Engineer: The target is an RNA-binding S4 domain-containing protein from Actinomycetaceae, possibly just one domain of it: MNKIEIFKIKGIIRLGQFLKLTNMAENGIDAKELIQDGFVSVNGVETTQRGLQLKDGDVVCVNVYNQTLCAKVEQISD

The starting design is a 68-residue minibinder: SIPIPESGLSPEEKEAVRRLAQMSPEEAGRFLRELMEREARGELPRDFSVARIILLAAKIIRIRRRNQ

Here is the predicted structure of the unmutated complex.
Amino acid sequence: MNKIEIFKIKGIIRLGQFLKLTNMAENGIDAKELIQDGFVSVNGVETTQRGLQLKDGDVVCVNVYNQTLCAKVEQISD
Amino acid sequence: SIPIPESGLSPEEKEAVRRLAQMSPEEAGRFLRELMEREARGELPRDFSVARIILLAAKIIRIRRRNQ
């Protein structure tokens, strides 16, 4: 299992934005397609809602051919 | 026959994507796992991104689903 990289986020971030920020998607169109095509989970649950608001501690994963690329949200106030 | 975007890829990444496009799902899974293990051990070139290869694999799957 690969190490989960933590991304420090100020304020509100949505699933599609997070995929772009973390380079798990190159652009908004790719993020939308990954999410809608069922490649993305949040906290282990397949999620197709691109506008889902992420919370502190949420783990977002992209699953392809039984391999998983994940990133974790760490919200900061500074 | 699958159009795979290769712009901005290193020669090694292009070869990995071409191989991946010809693999069965089970072979592709093993190939990606091996790449991830090599990356963790520092055994891949610095300009080789396994995360990029995984995301391109997702594009291959999406294209194949669209064409079926």

Where does it sit?

Analyst: Binder helices 2 and 3 cover a patch that includes target Met24, Phe39, Val64, Tyr65, Gln67 and Leu69. Basic residues on helix 3 also meet an acidic stretch: target Glu26, Asp30, Glu33 and Asp37. All structures and binding effects here come from prediction, and none is measured. Each variant is built on and compared with the parent sequence, the best design so far.

Engineer: Does the variant with Gly29 to Glu, Ala58 to Glu and Ile61 to Asn lose or gain affinity?

Analyst: It loses a great deal of predicted affinity, and has no reliable pose. In the parent sequence, binder Ala58 and Ile61 lie against target Phe39, while binder Gly29 makes a backbone hydrogen bond to target Gln67. Polar groups may suit that aromatic surface poorly, but no edit can be blamed individually.

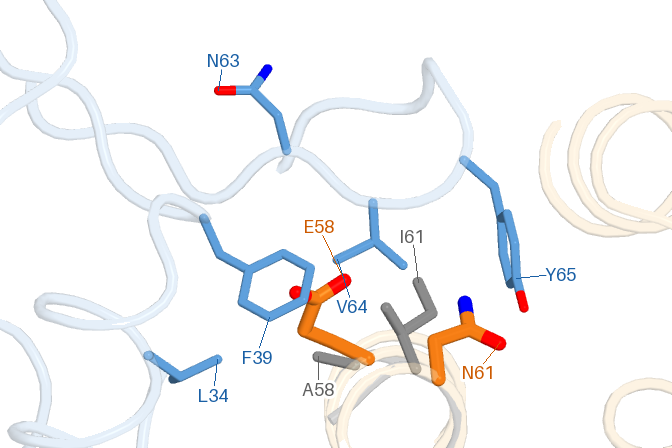
Ala58 to Glu and Ile61 to Asn are overlaid on the parent pose near target Phe39 and Tyr65, with old side chains gray, new ones orange and target residues blue. In every panel, a dashed line is a polar contact in that particular model; only those that persist from model to model count as bonds in the text.

Engineer: Does Ile61 to Leu leave binding intact?

Analyst: No, it impairs predicted binding. Leucine still touches target Phe39 and Tyr65. Elsewhere, binder Leu55 gains target Leu34, and binder Gly29 loses its hydrogen bond. The different branching may alter how the helices settle.

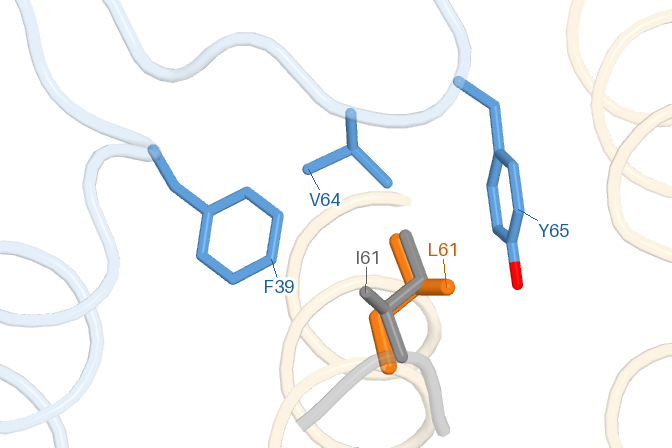
Ile61 to Leu is shown with target Phe39, Val64 and Tyr65.

Engineer: Is the variant with Ala28 to Val, Met36 to Arg and Leu55 to Gly going to bind worse?

Analyst: Yes, worse in the prediction, with its placement uncertain. The original residues rest on target Tyr65, Gln67 and Met24, respectively. Glycine removes a nonpolar side chain and could destabilize helix 3, though the other edits may contribute.

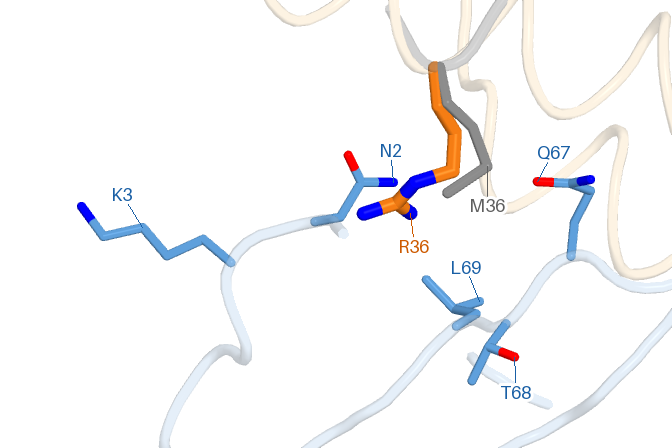
Met36 to Arg is overlaid on the parent pose near target Asn2, Gln67 and Leu69.

Engineer: Say what Leu55 to Lys does to the interaction.

Analyst: It loosens the modelled interaction. This helix 3 position trades packing on target Met24 for a salt bridge with target Asp30, and the binder shifts. New contacts form, but helix 2 loses some with target Tyr65 and Gln67, a cost the salt bridge apparently cannot repay.

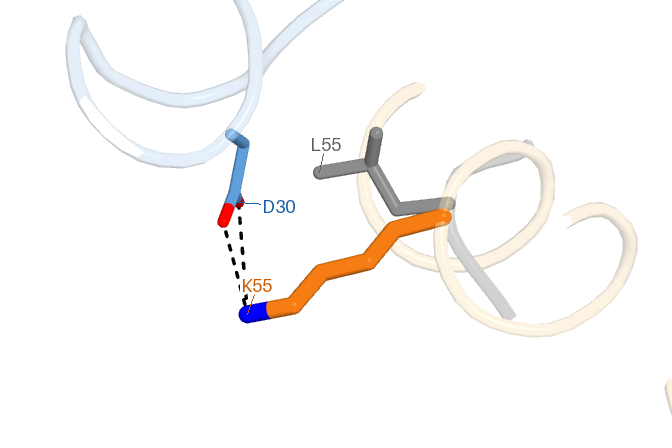
Leu55 to Lys is shown beside target Asp30, with the old binder overlaid on the new pose.

Engineer: Is the variant with Leu32 to Phe, Ala57 to Gly and Lys59 to Leu a stronger binder?

Analyst: No, it is predicted to be much weaker, and no dependable pose emerges. Binder Leu32 and Ala57 originally touch target Tyr65, while binder Lys59 pairs with target Glu26 and Asp30. Crowding, a more flexible helix and the lost charge are all possible causes.

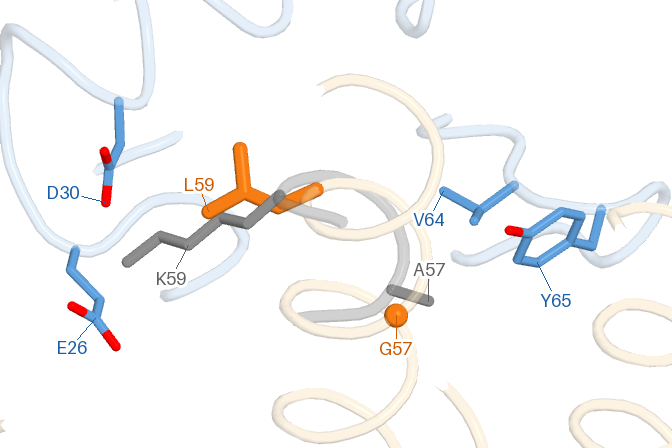
Lys59 to Leu and Ala57 to Gly are overlaid on the parent pose near target Glu26, Asp30 and Tyr65.

Engineer: What's the verdict on Ile54 to Phe?

Analyst: Favourable: predicted binding improves greatly. From helix 3, isoleucine packs only against target Val64, whereas phenylalanine also reaches target Gln67, Thr68 and Leu69. The broad ring seems to fill space along these strands. Binder Leu55 gains target Leu34, and binder Gly29 loses its hydrogen bond, so that bond looks dispensable. This variant becomes the parent sequence.

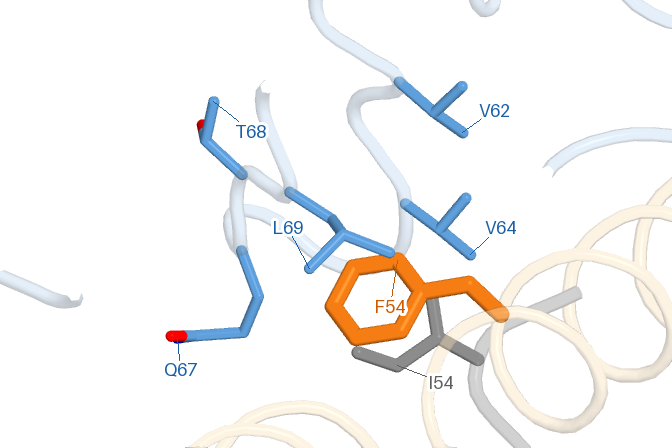
Ile54 to Phe is shown with target Val64, Gln67, Thr68 and Leu69.

Engineer: Is affinity lost or gained with Leu32 to Lys, Leu55 to Arg and Arg64 to Tyr?

Analyst: Computed affinity drops sharply, leaving no trustworthy pose. In the parent sequence, binder Leu32 covers target Val64, Tyr65 and Gln67, binder Leu55 has contacts including target Ala25 and Leu34, and binder Arg64 hydrogen-bonds to target Tyr65. Burying charges where the leucines sit is plausibly costly.

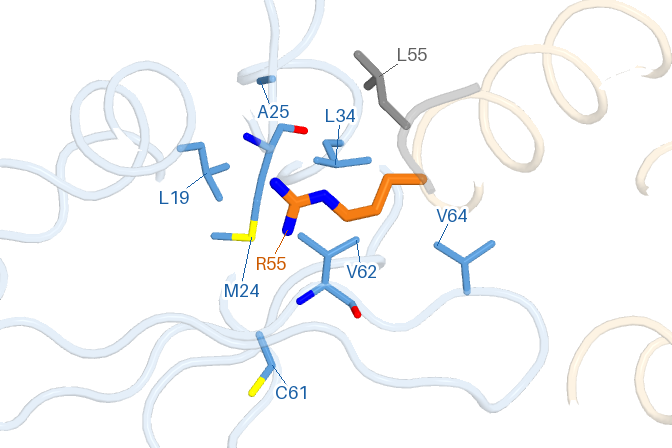
Leu55 to Arg is overlaid on the parent pose near target Met24, Ala25 and Leu34.

Engineer: Do Lys59 to Gly, Ile60 to Val and Ile61 to Ala leave binding intact?

Analyst: No, they severely impair modelled binding. Glycine gives up the salt bridge to target Asp30. Binder position 60 only grazes target Tyr65 either way, and binder Ala61 still meets target Phe39 and Tyr65. The lost charge is a likely factor, though the smaller side chains could matter too.

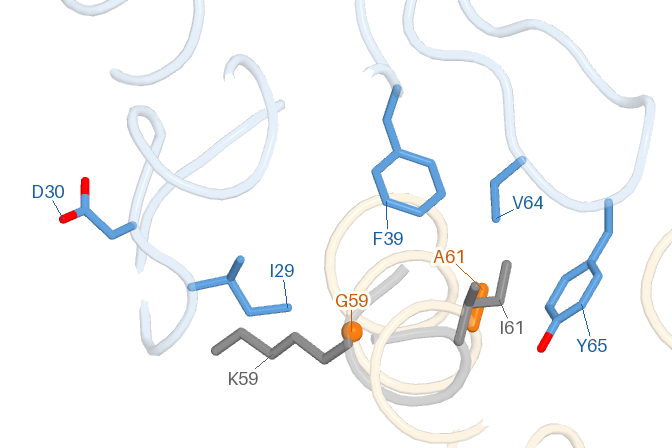
Ile61 to Ala and Lys59 to Gly are shown with target Asp30, Phe39 and Tyr65.

Engineer: Will the Met36 to Thr variant bind worse?

Analyst: No, it is expected to bind about equally. Methionine on helix 2 lies against target Asn2 and Gln67, while threonine just brushes the former, so that packing seems to add little. The parent sequence keeps methionine.

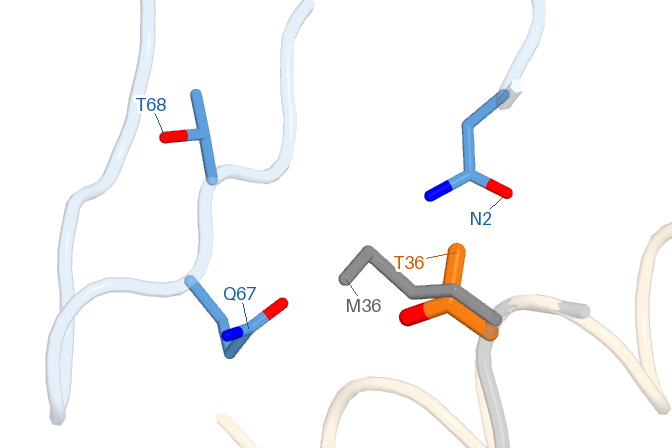
Met36 to Thr is shown with target Asn2, Gln67 and Thr68.

Engineer: What do Pro25 to Arg, Ala51 to Thr and Arg62 to Ala do to the interaction?

Analyst: They are predicted to loosen it. Binder position 25 stays on target Tyr65, and binder position 51 moves from target Met24 to Leu69. Removing binder Arg62 breaks salt bridges with target Glu33 and Asp37, the likeliest cause, although it is not isolated.

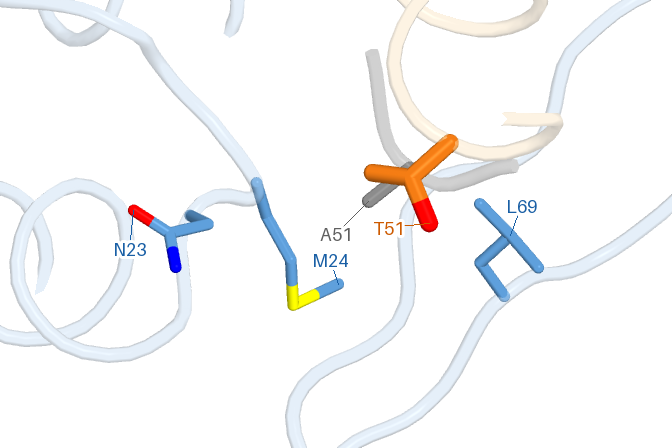
Ala51 to Thr is shown with target Asn23, Met24 and Leu69.

Engineer: Do Gly29 to Ile, Phe54 to Glu and Leu55 to Glu make a stronger binder?

Analyst: No, a far weaker one by prediction, with no clear placement. Binder Gly29 has little contact to lose, but Phe54 and Leu55 pack extensively against the target. Glutamates there would probably bury charge and repel target Glu26 and Asp30.

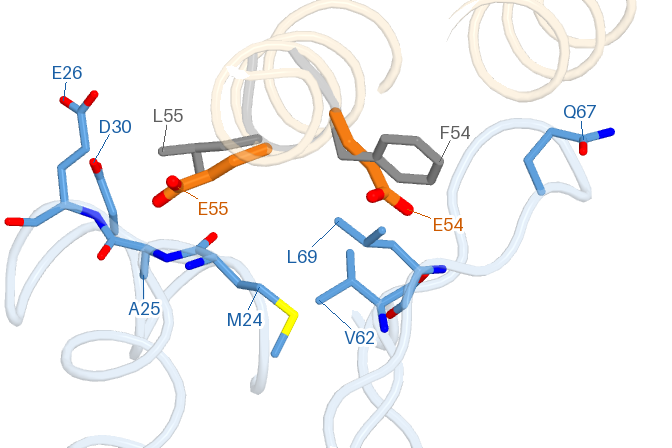
Leu55 to Glu and Phe54 to Glu are overlaid on the parent pose near target Glu26, Asp30 and Leu69.

Engineer: What's the verdict on Arg33 to Ala?

Analyst: Neutral, with predicted binding about unchanged. This helix 2 position loses most of its contact with target Gln67, while binder Gly29 regains its hydrogen bond to that residue, perhaps compensating. The edit is not carried forward.

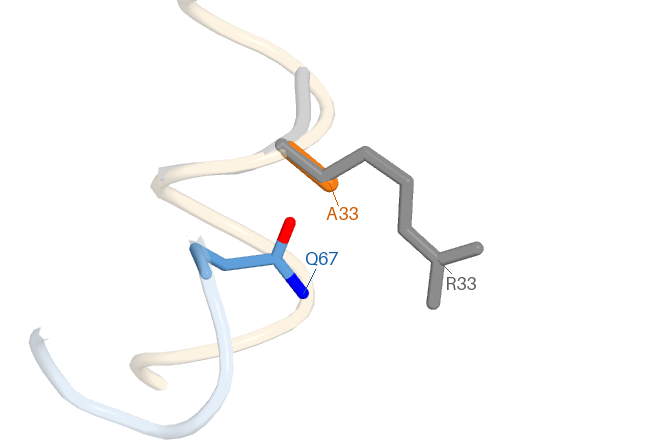
Arg33 to Ala is shown beside target Gln67.

Engineer: Does Ala58 to Tyr lose or gain affinity?

Analyst: Neither, as computed. Alanine touches target Phe39; tyrosine adds target Glu33, Leu34 and Asp37, with hydrogen bonds to Asp37 and the Glu33 backbone. Other contacts rearrange: binder Lys59 replaces Arg52 as the partner of target Glu26, and binder Leu55 loses target Leu34. Gains and losses may cancel, and alanine stays.

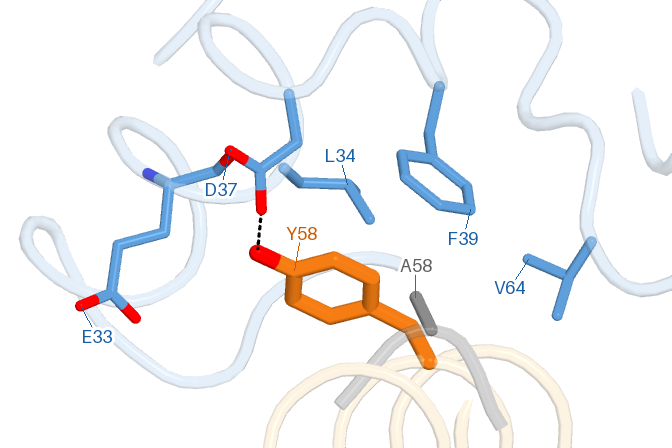
Ala58 to Tyr is shown with target Glu33, Leu34, Asp37 and Phe39.

Engineer: Does Lys59 to Thr leave binding intact?

Analyst: No, predicted binding suffers greatly. Lysine forms a salt bridge with target Asp30, whereas threonine makes no lasting contact. This single edit suggests that a long, positive side chain matters here, which fits the earlier variants carrying leucine or glycine.

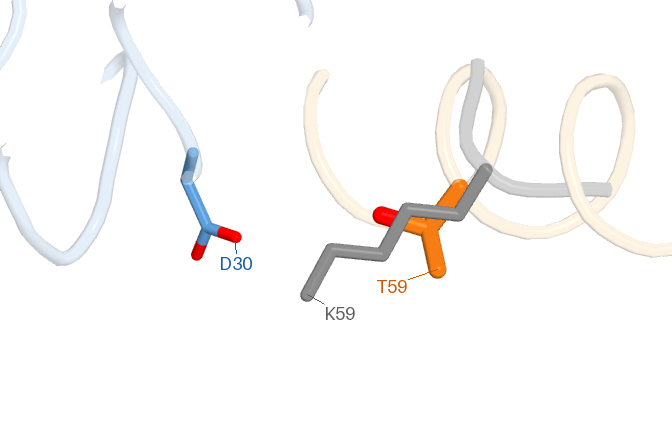
Lys59 to Thr is shown beside target Asp30.

Engineer: Is the variant with Leu32 to Arg, Met36 to Gln and Ile61 to Val going to bind worse?

Analyst: Yes, far worse in the prediction, and its pose is unresolved. Arginine puts a charge where leucine covers target Val64 and Tyr65, and valine shortens the side chain facing target Phe39. Either seems more suspect than binder position 36, which tolerates threonine.

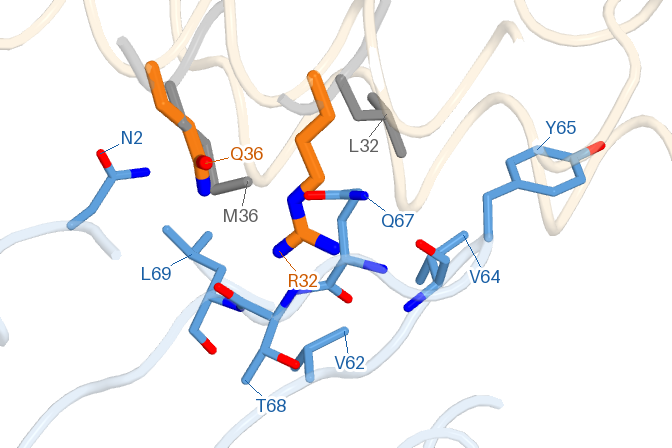
Leu32 to Arg and Met36 to Gln are overlaid on the parent pose near target Val64, Tyr65 and Gln67.

Engineer: Say what Met36 to Tyr, Arg62 to Lys and Arg65 to Tyr do to the interaction.

Analyst: They greatly loosen the modelled interaction. Binder Tyr36 leaves target Gln67 and reaches target Lys3 and Leu69. Binder Lys62 keeps the salt bridge to target Asp37 but not Glu33, and binder position 65 loses its faint contacts. Arginine's broad charged group may span two acids better than lysine can, but the edits cannot be separated.

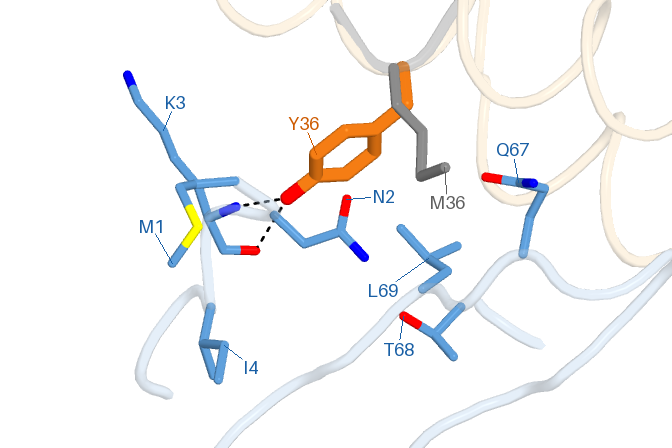
Met36 to Tyr is shown with target Asn2, Lys3 and Leu69.

Engineer: Is the variant with only Met36 to Gln a stronger binder?

Analyst: No, it is predicted to bind about as well, and is not kept. Glutamine exchanges packing on target Asn2 and Gln67 for a hydrogen bond to the backbone of target Thr68. That points to Leu32 to Arg, Ile61 to Val or both as the trouble in the earlier combination.

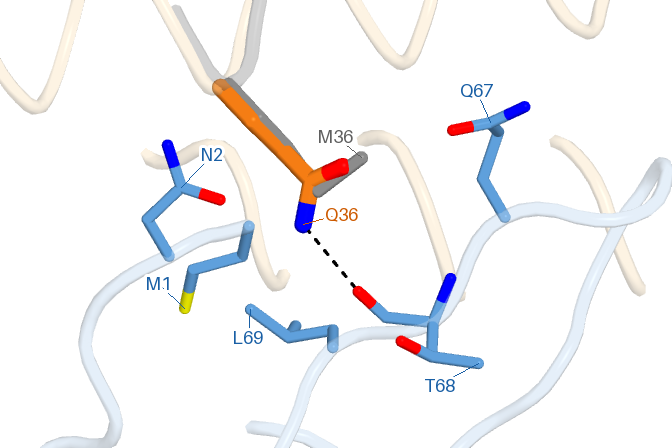
Met36 to Gln is shown with target Asn2, Gln67 and Thr68.

Engineer: What's the verdict on Val17 to Leu, Ala28 to Gly and Ile53 to Met?

Analyst: Favourable: predicted binding improves, and all three edits enter the parent sequence. Binder positions 17, in helix 1, and 53, in helix 3, have no stable target contact before or after, while binder Gly28 retains little of alanine's contact with target Tyr65. The contacts do not explain the gain.

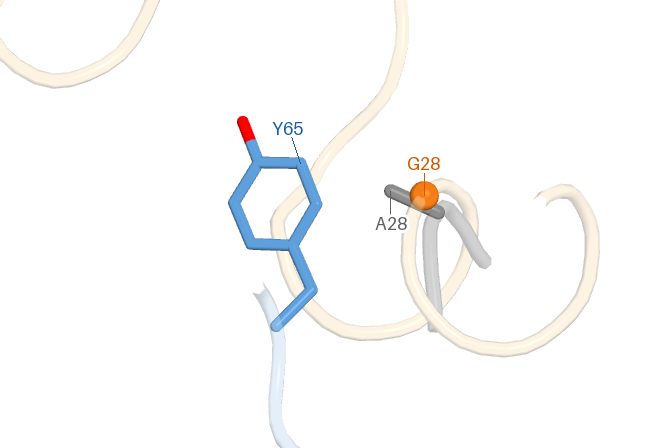
Ala28 to Gly is shown beside target Tyr65.

Engineer: Which design is best overall?

Analyst: The one carrying Val17 to Leu, Ala28 to Gly, Ile53 to Met and Ile54 to Phe, which has a confidently modelled interface and far better predicted binding than the start: SIPIPESGLSPEEKEALRRLAQMSPEEGGRFLRELMEREARGELPRDFSVARMFLLAAKIIRIRRRNQ

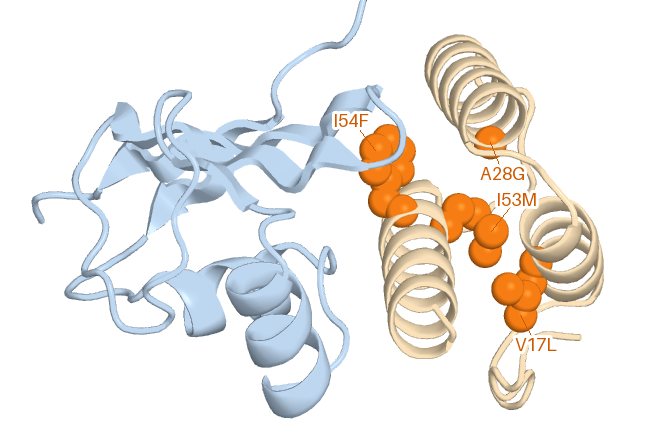
The final complex shows the target in pale blue and the binder in pale orange, with side chains that differ from the start as orange spheres.

Engineer: What does this target want from a binder?

Analyst: The predictions favour a nonpolar core bordered by positive charge. The clearest evidence is for an aromatic ring at binder position 54, against target Val64 and Gln67 through Leu69, and lysine at binder position 59, opposite target Asp30. They also prefer binder Leu55 near target Ala25 and Leu34, and binder Ile61 on target Phe39 and Tyr65, where even leucine does worse.

Combined edits give less certain support to binder Leu32 over target Val64 and Tyr65, and binder Arg62 between target Glu33 and Asp37. Binder positions 33, 36 and 58 tolerate some change, though extra contacts need not help. The predictions argue against putting charges at binder positions 32, 54 and 55, or removing the positive side chains that face the target's acids.